# Mutating a nanobody against a Hahella aminotransferase

Target, an aminotransferase from an unclassified Hahella, possibly a single domain: MKLLEFIDRVKKRPGMYLYGDNPLNSLEMMIYGYEVALKNHAIEGDLCNFRAEFNNYLFKALGWSTSRGWSNAIVANTASTEEATEIFFDLVGRFVLLKYGIKSSIYDG

Starting nanobody: QVQLVESGGGLVQPGGSLRLSCVASGFLSSSGLANWFRQAPGKEREFVAGVLSKGNSTYYADSVKGRFTVSRDDAKNTVYLQMNSLKPEDTGVYYCKRRDRGTGTNLWGQGTQVTVSS

Here is the predicted structure of the unmutated complex.
């Protein structure tokens, strides 16, 4: 899946992709824009509902409010940008395994 | 440099309890996410529980939720896994995993054996 390859690339080279004061929010918007493009062009074979499904996963697994998106939920529940980034990749790897049965290269387990 | 050492495993009957410890021997430059994993013979290693550095935030695999409790004591560089109502399917080697944020290194312990058998 091309979205998971992109997320893995971000994990490996975060300085190339994560900028500014709220870098996880920038990533959330990039991924959401990709999802919108998939839906608008009826492209199959990739994750077109990632934002909604990952938001739900954070709520169900951790009890975190995702009303402002998963990036803000993670930041609100972590002590630093570094911890927030670490937990994002950990949770994505587990979410993908649990939801789709895919052991992605993001998964650290 | 930093090594993780798990302890507290053993043989226990179904329904019993064990408490695992994971001690960091050395200095971690900063506290971070601490995870427990387990691996049964012939199976892939699977996530069990995790605890964040920001107080009381814990999360669990569905198979252990309500039975296991993860906690941390950063003053002792120790992470705990309290395992209650143990079942034969909980048998395996339990590993702790931590990340040294100063070096970016993932750290794994060598594991502690848990066997649940009548």
């Amino acid at each position: 899946m091309k979205l998971l390859e992109f997320i893995d690339r971000v994990k490996k080279r975060p300085g190339m992709y994560l900028y500014g004061d709220n870098p996880l929010n920038s990533l959330e918007m990039m991924i959401y824009g990709y999802e919108v493009a998939l839906k608008n062009h009826a492209i199959e074979g990739d994750l077109c509902n990632f934002r909604a499904e990952f938001n739900n996963y954070l709520f169900k697994a951790l009890g975190w409010s995702t009303s402002r998106g998963w990036s803000n939920a993670i930041v609100a529940n972590t002590a630093s940008t570094e911890e927030a980034t670490e937990i994002f990749f950990d949770l994505v790897g587990r979410f993908v395994l649990l939801k789709y049965g895919i052991k992605s290269s993001i998964y650290d387990g | 440099q930093v090594q993780l050492v798990e302890s507290g495993g053993g043989l226990v009957q179904p329904g019993g309890s064990l408490r695992l410890s994971c001690v960091a021997s050395g200095f971690l430059s900063s506290s971070g996410l601490a995870n427990w994993f387990r691996q049964a013979p012939g199976k892939e290693r699977e996530f069990v529980a995790g605890v964040l550095s920001k107080g009381n935030s814990t999360y669990y695999a569905d198979s252990v939720k309500g039975r296991f409790t993860v906690s941390r004591d950063d003053a002792k560089n120790t992470v705990y896994l309290q395992m209650n109502s143990l079942k034969p399917e909980d048998t395996g080697v339990y590993y702790c995993k931590r990340r040294d944020r100063g070096t970016g290194t993932n750290l794994w312990g060598q594991g502690t054996q848990v066997t649940v058998s009548s």

The site centred on an acidic target helix carrying E82, E83, E86 and D90, beside a hydrophobic patch of L62, W64, I87 and L91. The nanobody's three binding loops (CDRs) met this surface, while CDR3 and the framework also reached the target's tail at D108 and G109. Numbering runs sequentially along each chain and follows no antibody scheme.

All structures and effects here were computed, and none was confirmed by experiment. Each candidate was made from the template, the best design so far, and compared with it.

## G32→L/R101→L

Leucine replaced both G32 in CDR1, which grazed target E83 and E86, and R101 in CDR3, which rested against target E82. Computed binding went down. The complex could not be modelled reliably, so the contacts offered no explanation, and neither mutation could be singled out.

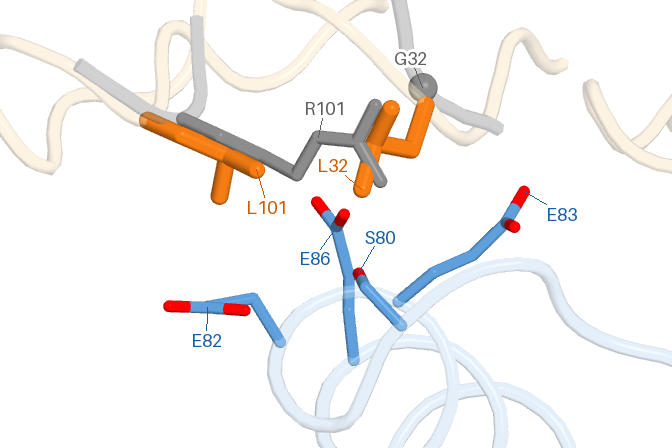
G32→L/R101→L near target E82, E83 and E86, with old side chains in gray, new ones in orange and target residues in blue. Throughout, dashed lines are the polar contacts of just the one model drawn; the description keeps to bonds found in a majority of the models.

## L52→Y

In CDR2, L52 lay against target W64 and I87 and was changed to tyrosine. This candidate was a far poorer predicted binder. Its placement was uncertain, but a larger, rigid ring with a polar tip may have fitted badly where leucine had met the hydrophobic patch.

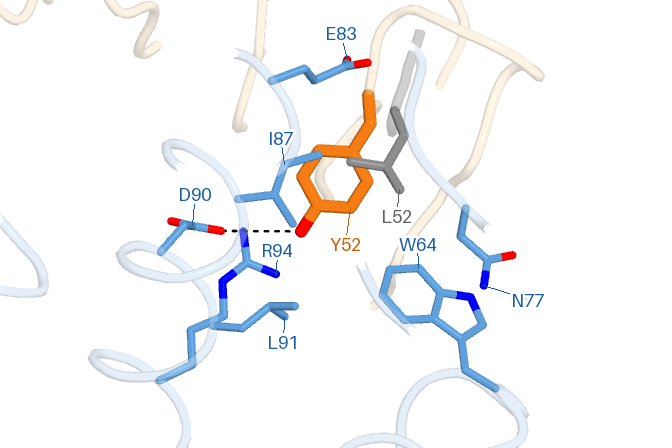
L52→Y with target W64, E83, I87 and D90.

## G32→F/T58→V

Binder G32, at the edge of target E83 and E86, became phenylalanine, and binder T58, which brushed target L62, became valine. Computed binding hardly moved, and the template was kept. The new ring lay against target E82, E83 and E86, V58 remained peripheral, and binder Y59 lost contact with target I87. Gains and losses may have cancelled.

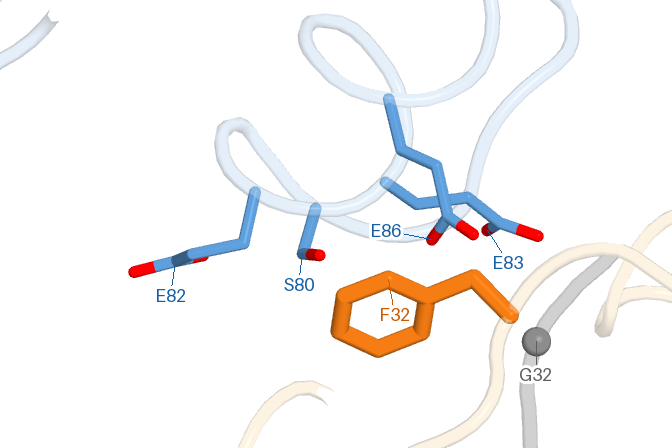
G32→F beside target E82, E83 and E86.

## L33→G

Glycine removed the side chain of CDR1 residue L33, which had leaned on target I87 and D90. The mutation was expected to reduce affinity. No dependable pose emerged; lost nonpolar contact and a more flexible backbone were both plausible causes.

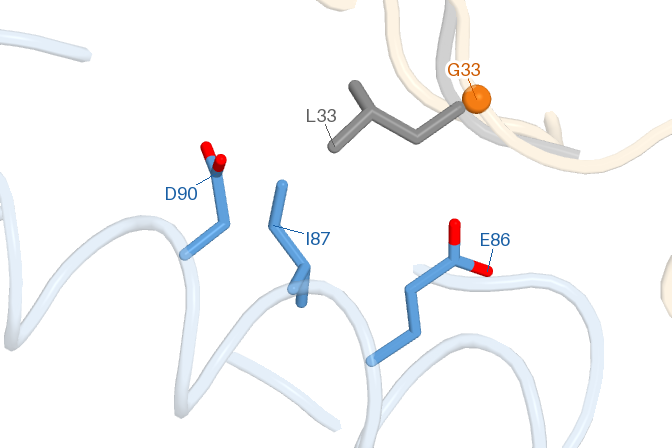
L33→G, laid onto the template's pose, with target E86, I87 and D90.

## L33→N/N106→Y

Here binder L33, against target I87 and D90, became asparagine, while CDR3 residue N106, hydrogen-bonded to target D108, became tyrosine. The pair came out far behind in the prediction and had no trustworthy pose. A polar amide probably suited target I87 less than leucine did, although the tyrosine could also have contributed.

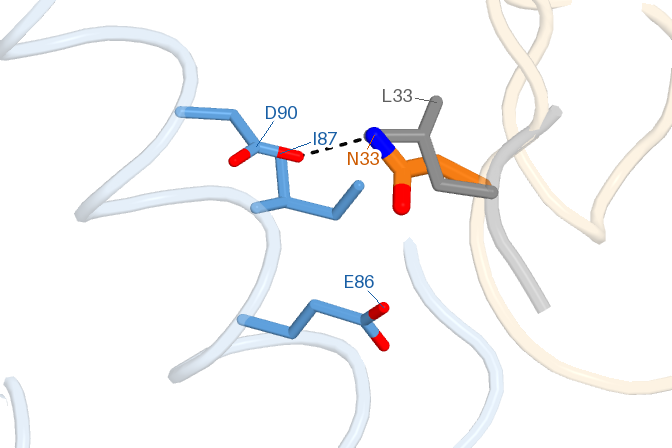
L33→N near target E86, I87 and D90.

## N35→L

CDR1 residue N35, which formed a hydrogen bond with target D90, was exchanged for the similarly sized but nonpolar leucine. Computed binding went up, and this candidate became the template.

L35 only skimmed target D90. Binder Y59 also lost contact with target R94, and binder N106 lost its bond to target D108. These losses did not explain the improvement.

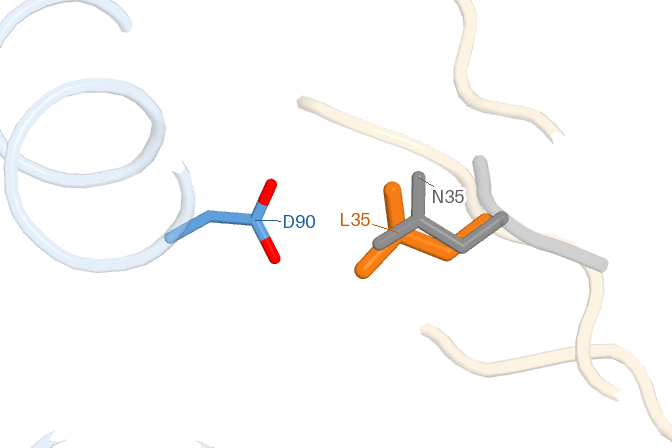
N35→L next to target D90.

## S30→D/S53→K

Binder S30, with no lasting target contact, became aspartate. CDR2 residue S53, which hydrogen-bonded to target E83 through both backbone and side chain, became lysine. Together they were expected to reduce affinity sharply.

The candidate could not be placed with confidence. Lysine complements an acidic surface in charge, but it probably could not reproduce serine's short-range bond. The aspartate may also have been repelled by the acidic helix.

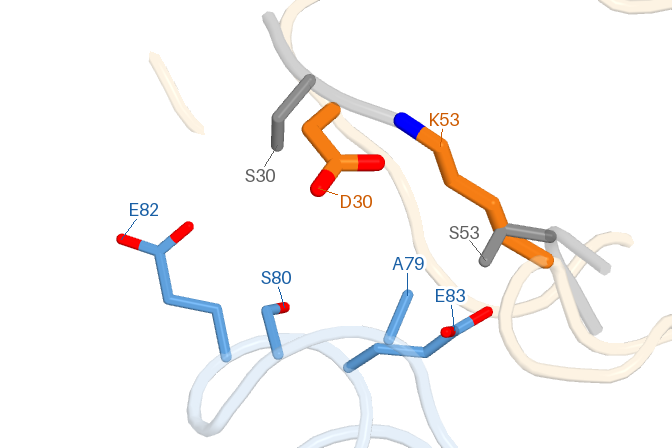
S30→D/S53→K, laid onto the template's pose, near target S80, E82 and E83.

## N56→R/R101→Y

Arginine replaced CDR2 residue N56, which had no steady partner, and tyrosine replaced binder R101, which lay against target E82 and formed a salt bridge with it. The result was a better predicted binder, and both mutations were carried forward.

Y101 spread across target E82, E83 and E86 and hydrogen-bonded to E86, whereas R56 just reached target N77. A tyrosine ring can cover the methylene groups of glutamates while its hydroxyl bonds to a carboxylate. That may have helped, but neither mutation was tested alone.

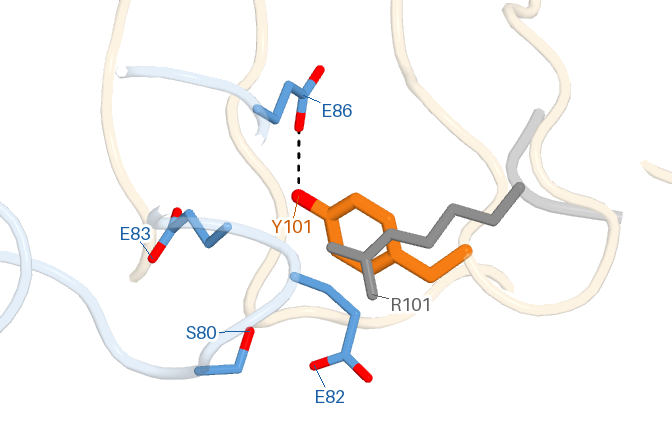
R101→Y with target E82, E83 and E86.

## S31→E

CDR1 residue S31, in light contact with target A79, S80 and E83, became glutamate. Computed binding went down steeply. E31 still grazed target S80 and E83, but the template's hydrogen bond from the backbone of binder L33 to target E83 disappeared. Repulsion between the two glutamates probably disturbed the loop's fit.

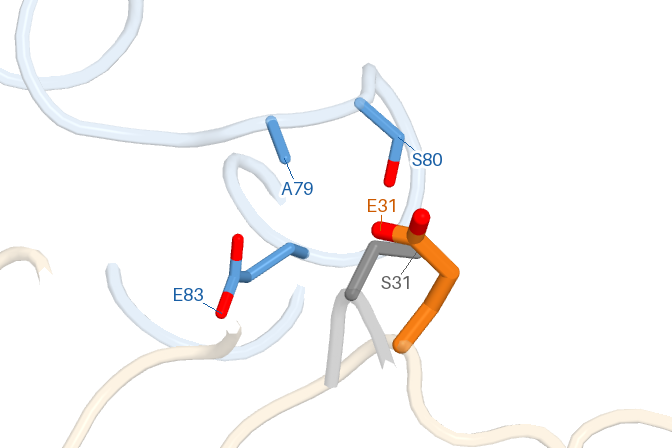
S31→E beside target A79, S80 and E83.

## L35→N/S57→L

Binder L35, barely reaching target D90, reverted to asparagine. CDR2 residue S57, which touched target W64 and hydrogen-bonded to it, became leucine. In the prediction, this candidate came out far behind.

N35 regained its bond to target D90, while L57 touched W64 without a hydrogen bond. Binder L52 lost contact with target W64 and T78, and the backbone bond of binder L33 moved from target E83 to E86. The bulkier residue at 57 may have displaced its neighbours.

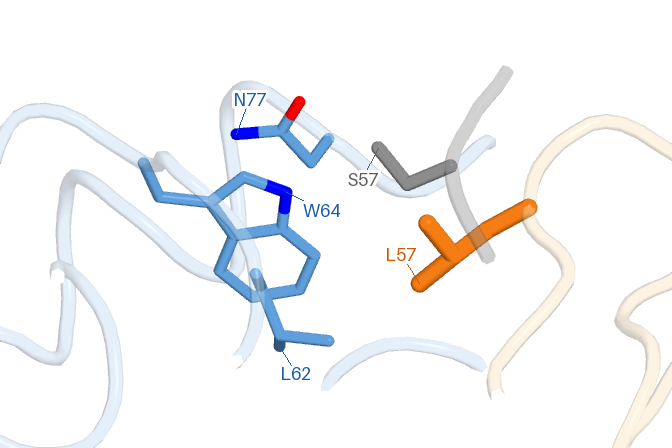
S57→L near target L62, W64 and N77.

## L35→N

Next, binder L35, on the fringe of target D90, reverted to asparagine alone. Computed binding stayed about level, so the template kept leucine. This time N35 made only slight contact with D90.

Leucine's earlier advantage therefore seemed to depend on the surrounding sequence. The comparison also pointed to S57→L as the main source of the previous candidate's loss.

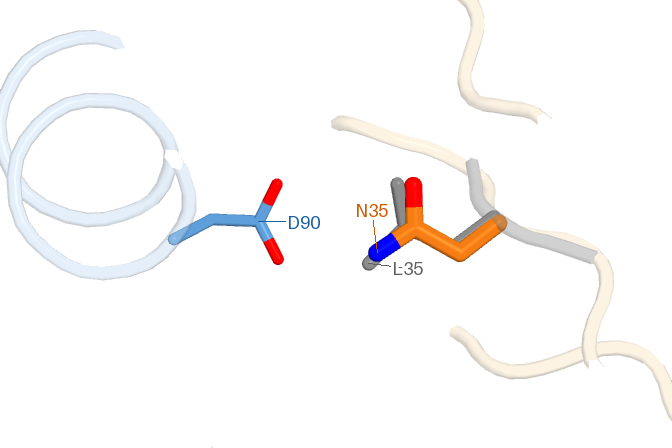
L35→N beside target D90.

## L35→A/K97→I

Alanine replaced binder L35, and isoleucine replaced CDR3 residue K97; in the template these only brushed target D90 and G109, respectively. The pair made a much poorer predicted binder, with no reliable pose. Removing a positive charge near the target's acidic residues may have been costly, as may shrinking residue 35, but the effects could not be separated.

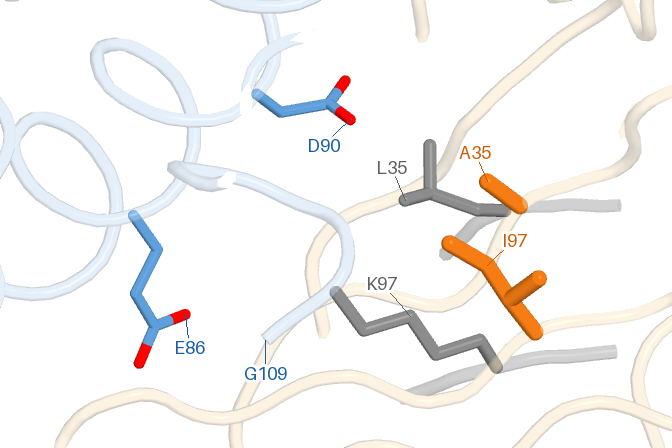
L35→A/K97→I with target E86, D90 and G109.

## S57→N/Y59→N

Two CDR2 residues became asparagine: S57, bonded to target W64, and Y59, which covered target L62, I87 and L91 and hydrogen-bonded to D90. These mutations were expected to reduce affinity greatly. The pose was unresolved, but a short amide seemed unlikely to replace tyrosine's broad hydrophobic contact, and N57 may have disrupted the bond to W64.

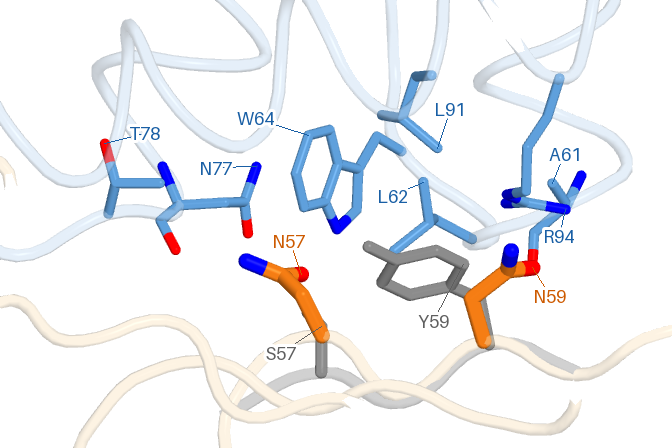
S57→N/Y59→N, laid onto the template's pose, near target L62, W64 and L91.

## T103→V

CDR3 residue T103 had no persistent contact with the target and was changed to valine. The candidate came out roughly even in the prediction and was not adopted. Valine found no partner either, consistent with a position outside the interface.

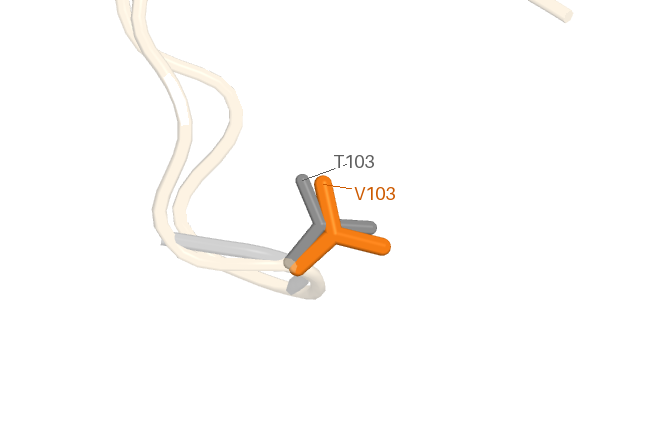
T103→V in the binder, with no target residue close enough to be drawn.

## L33→S/Y59→F

Serine replaced binder L33, which lay against target E86 and I87 and bonded to E83 through its backbone. Phenylalanine replaced binder Y59, which contacted target L62, I87 and L91 and bonded to D90. Computed binding went down by a wide margin.

No convincing pose was found. Every candidate lacking L33 had fallen behind, suggesting a need for its hydrophobic bulk, though losing the tyrosine hydroxyl could also have mattered.

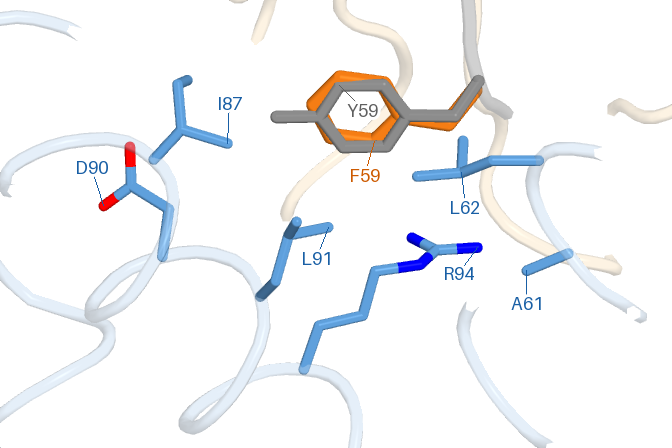
Y59→F with target L62, I87, D90 and L91.

## L35→N/N106→L

Binder L35, in slight contact with target D90, again became asparagine, while binder N106, now without a steady partner, became leucine. This candidate came out ahead in the prediction and became the template.

N35 hydrogen-bonded to target D90, and L106 settled against target D108. Binder K97 gained a salt bridge to D90 and contact with D108, although binder R99 left target E86 and approached the like charge of target K11. Since L35→N alone had changed little, N106→L probably supplied the gain, by itself or together with N35, perhaps by seating CDR3 against the tail.

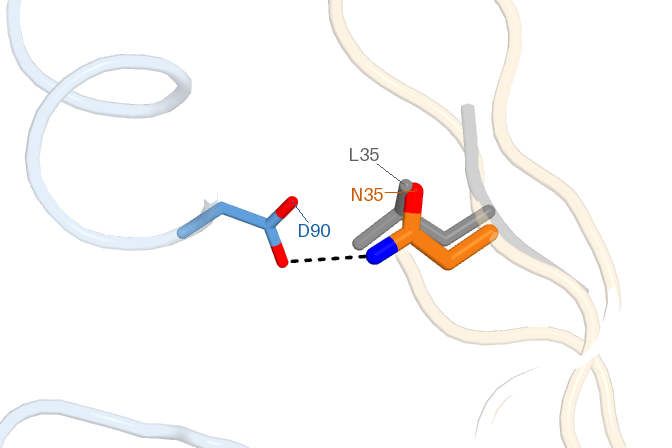
L35→N with target D90.

## The best design and what the target wants

That candidate was the best overall and a far better predicted binder than the start. It carried N56→R/R101→Y/N106→L, with position 35 back at asparagine.

Final nanobody: QVQLVESGGGLVQPGGSLRLSCVASGFLSSSGLANWFRQAPGKEREFVAGVLSKGRSTYYADSVKGRFTVSRDDAKNTVYLQMNSLKPEDTGVYYCKRRDYGTGTLLWGQGTQVTVSS

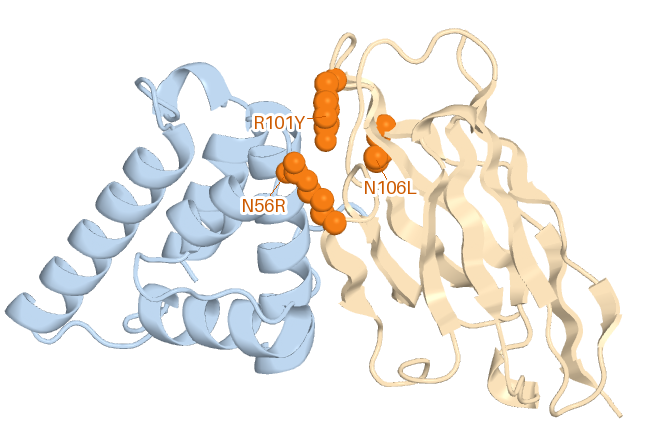
The whole final complex, with the target in pale blue, the binder in pale orange and side chains that differ from the start as orange spheres.

The predictions favored a hydrophobic centre of binder L33, L52 and Y59 around target I87, flanked by small hydrogen-bonding serines: binder S53 at target E83 and binder S57 at target W64. Single mutations supported leucine at 33 and 52, while the evidence for the others came from pairs. Framework residues F37, E44, F47 and W108 also met the target but were never varied.

Along the acidic helix and tail, the favored binder had tyrosine at 101, introduced together with R56, lysine at 97 between target D90 and D108, and leucine at 106. Binder position 35 accepted asparagine or leucine depending on context, and G32→F/T58→V and T103→V made little difference.

The predictions argued against shrinking binder L33 or making it polar, adding bulk at 52 or 57, and placing a negative charge at 31 beside target E83. Pairs that replaced binder S53, Y59 or K97 also fared badly. Overall, they favored preserving the close-fitting centre while extending CDR3 contact at its edges.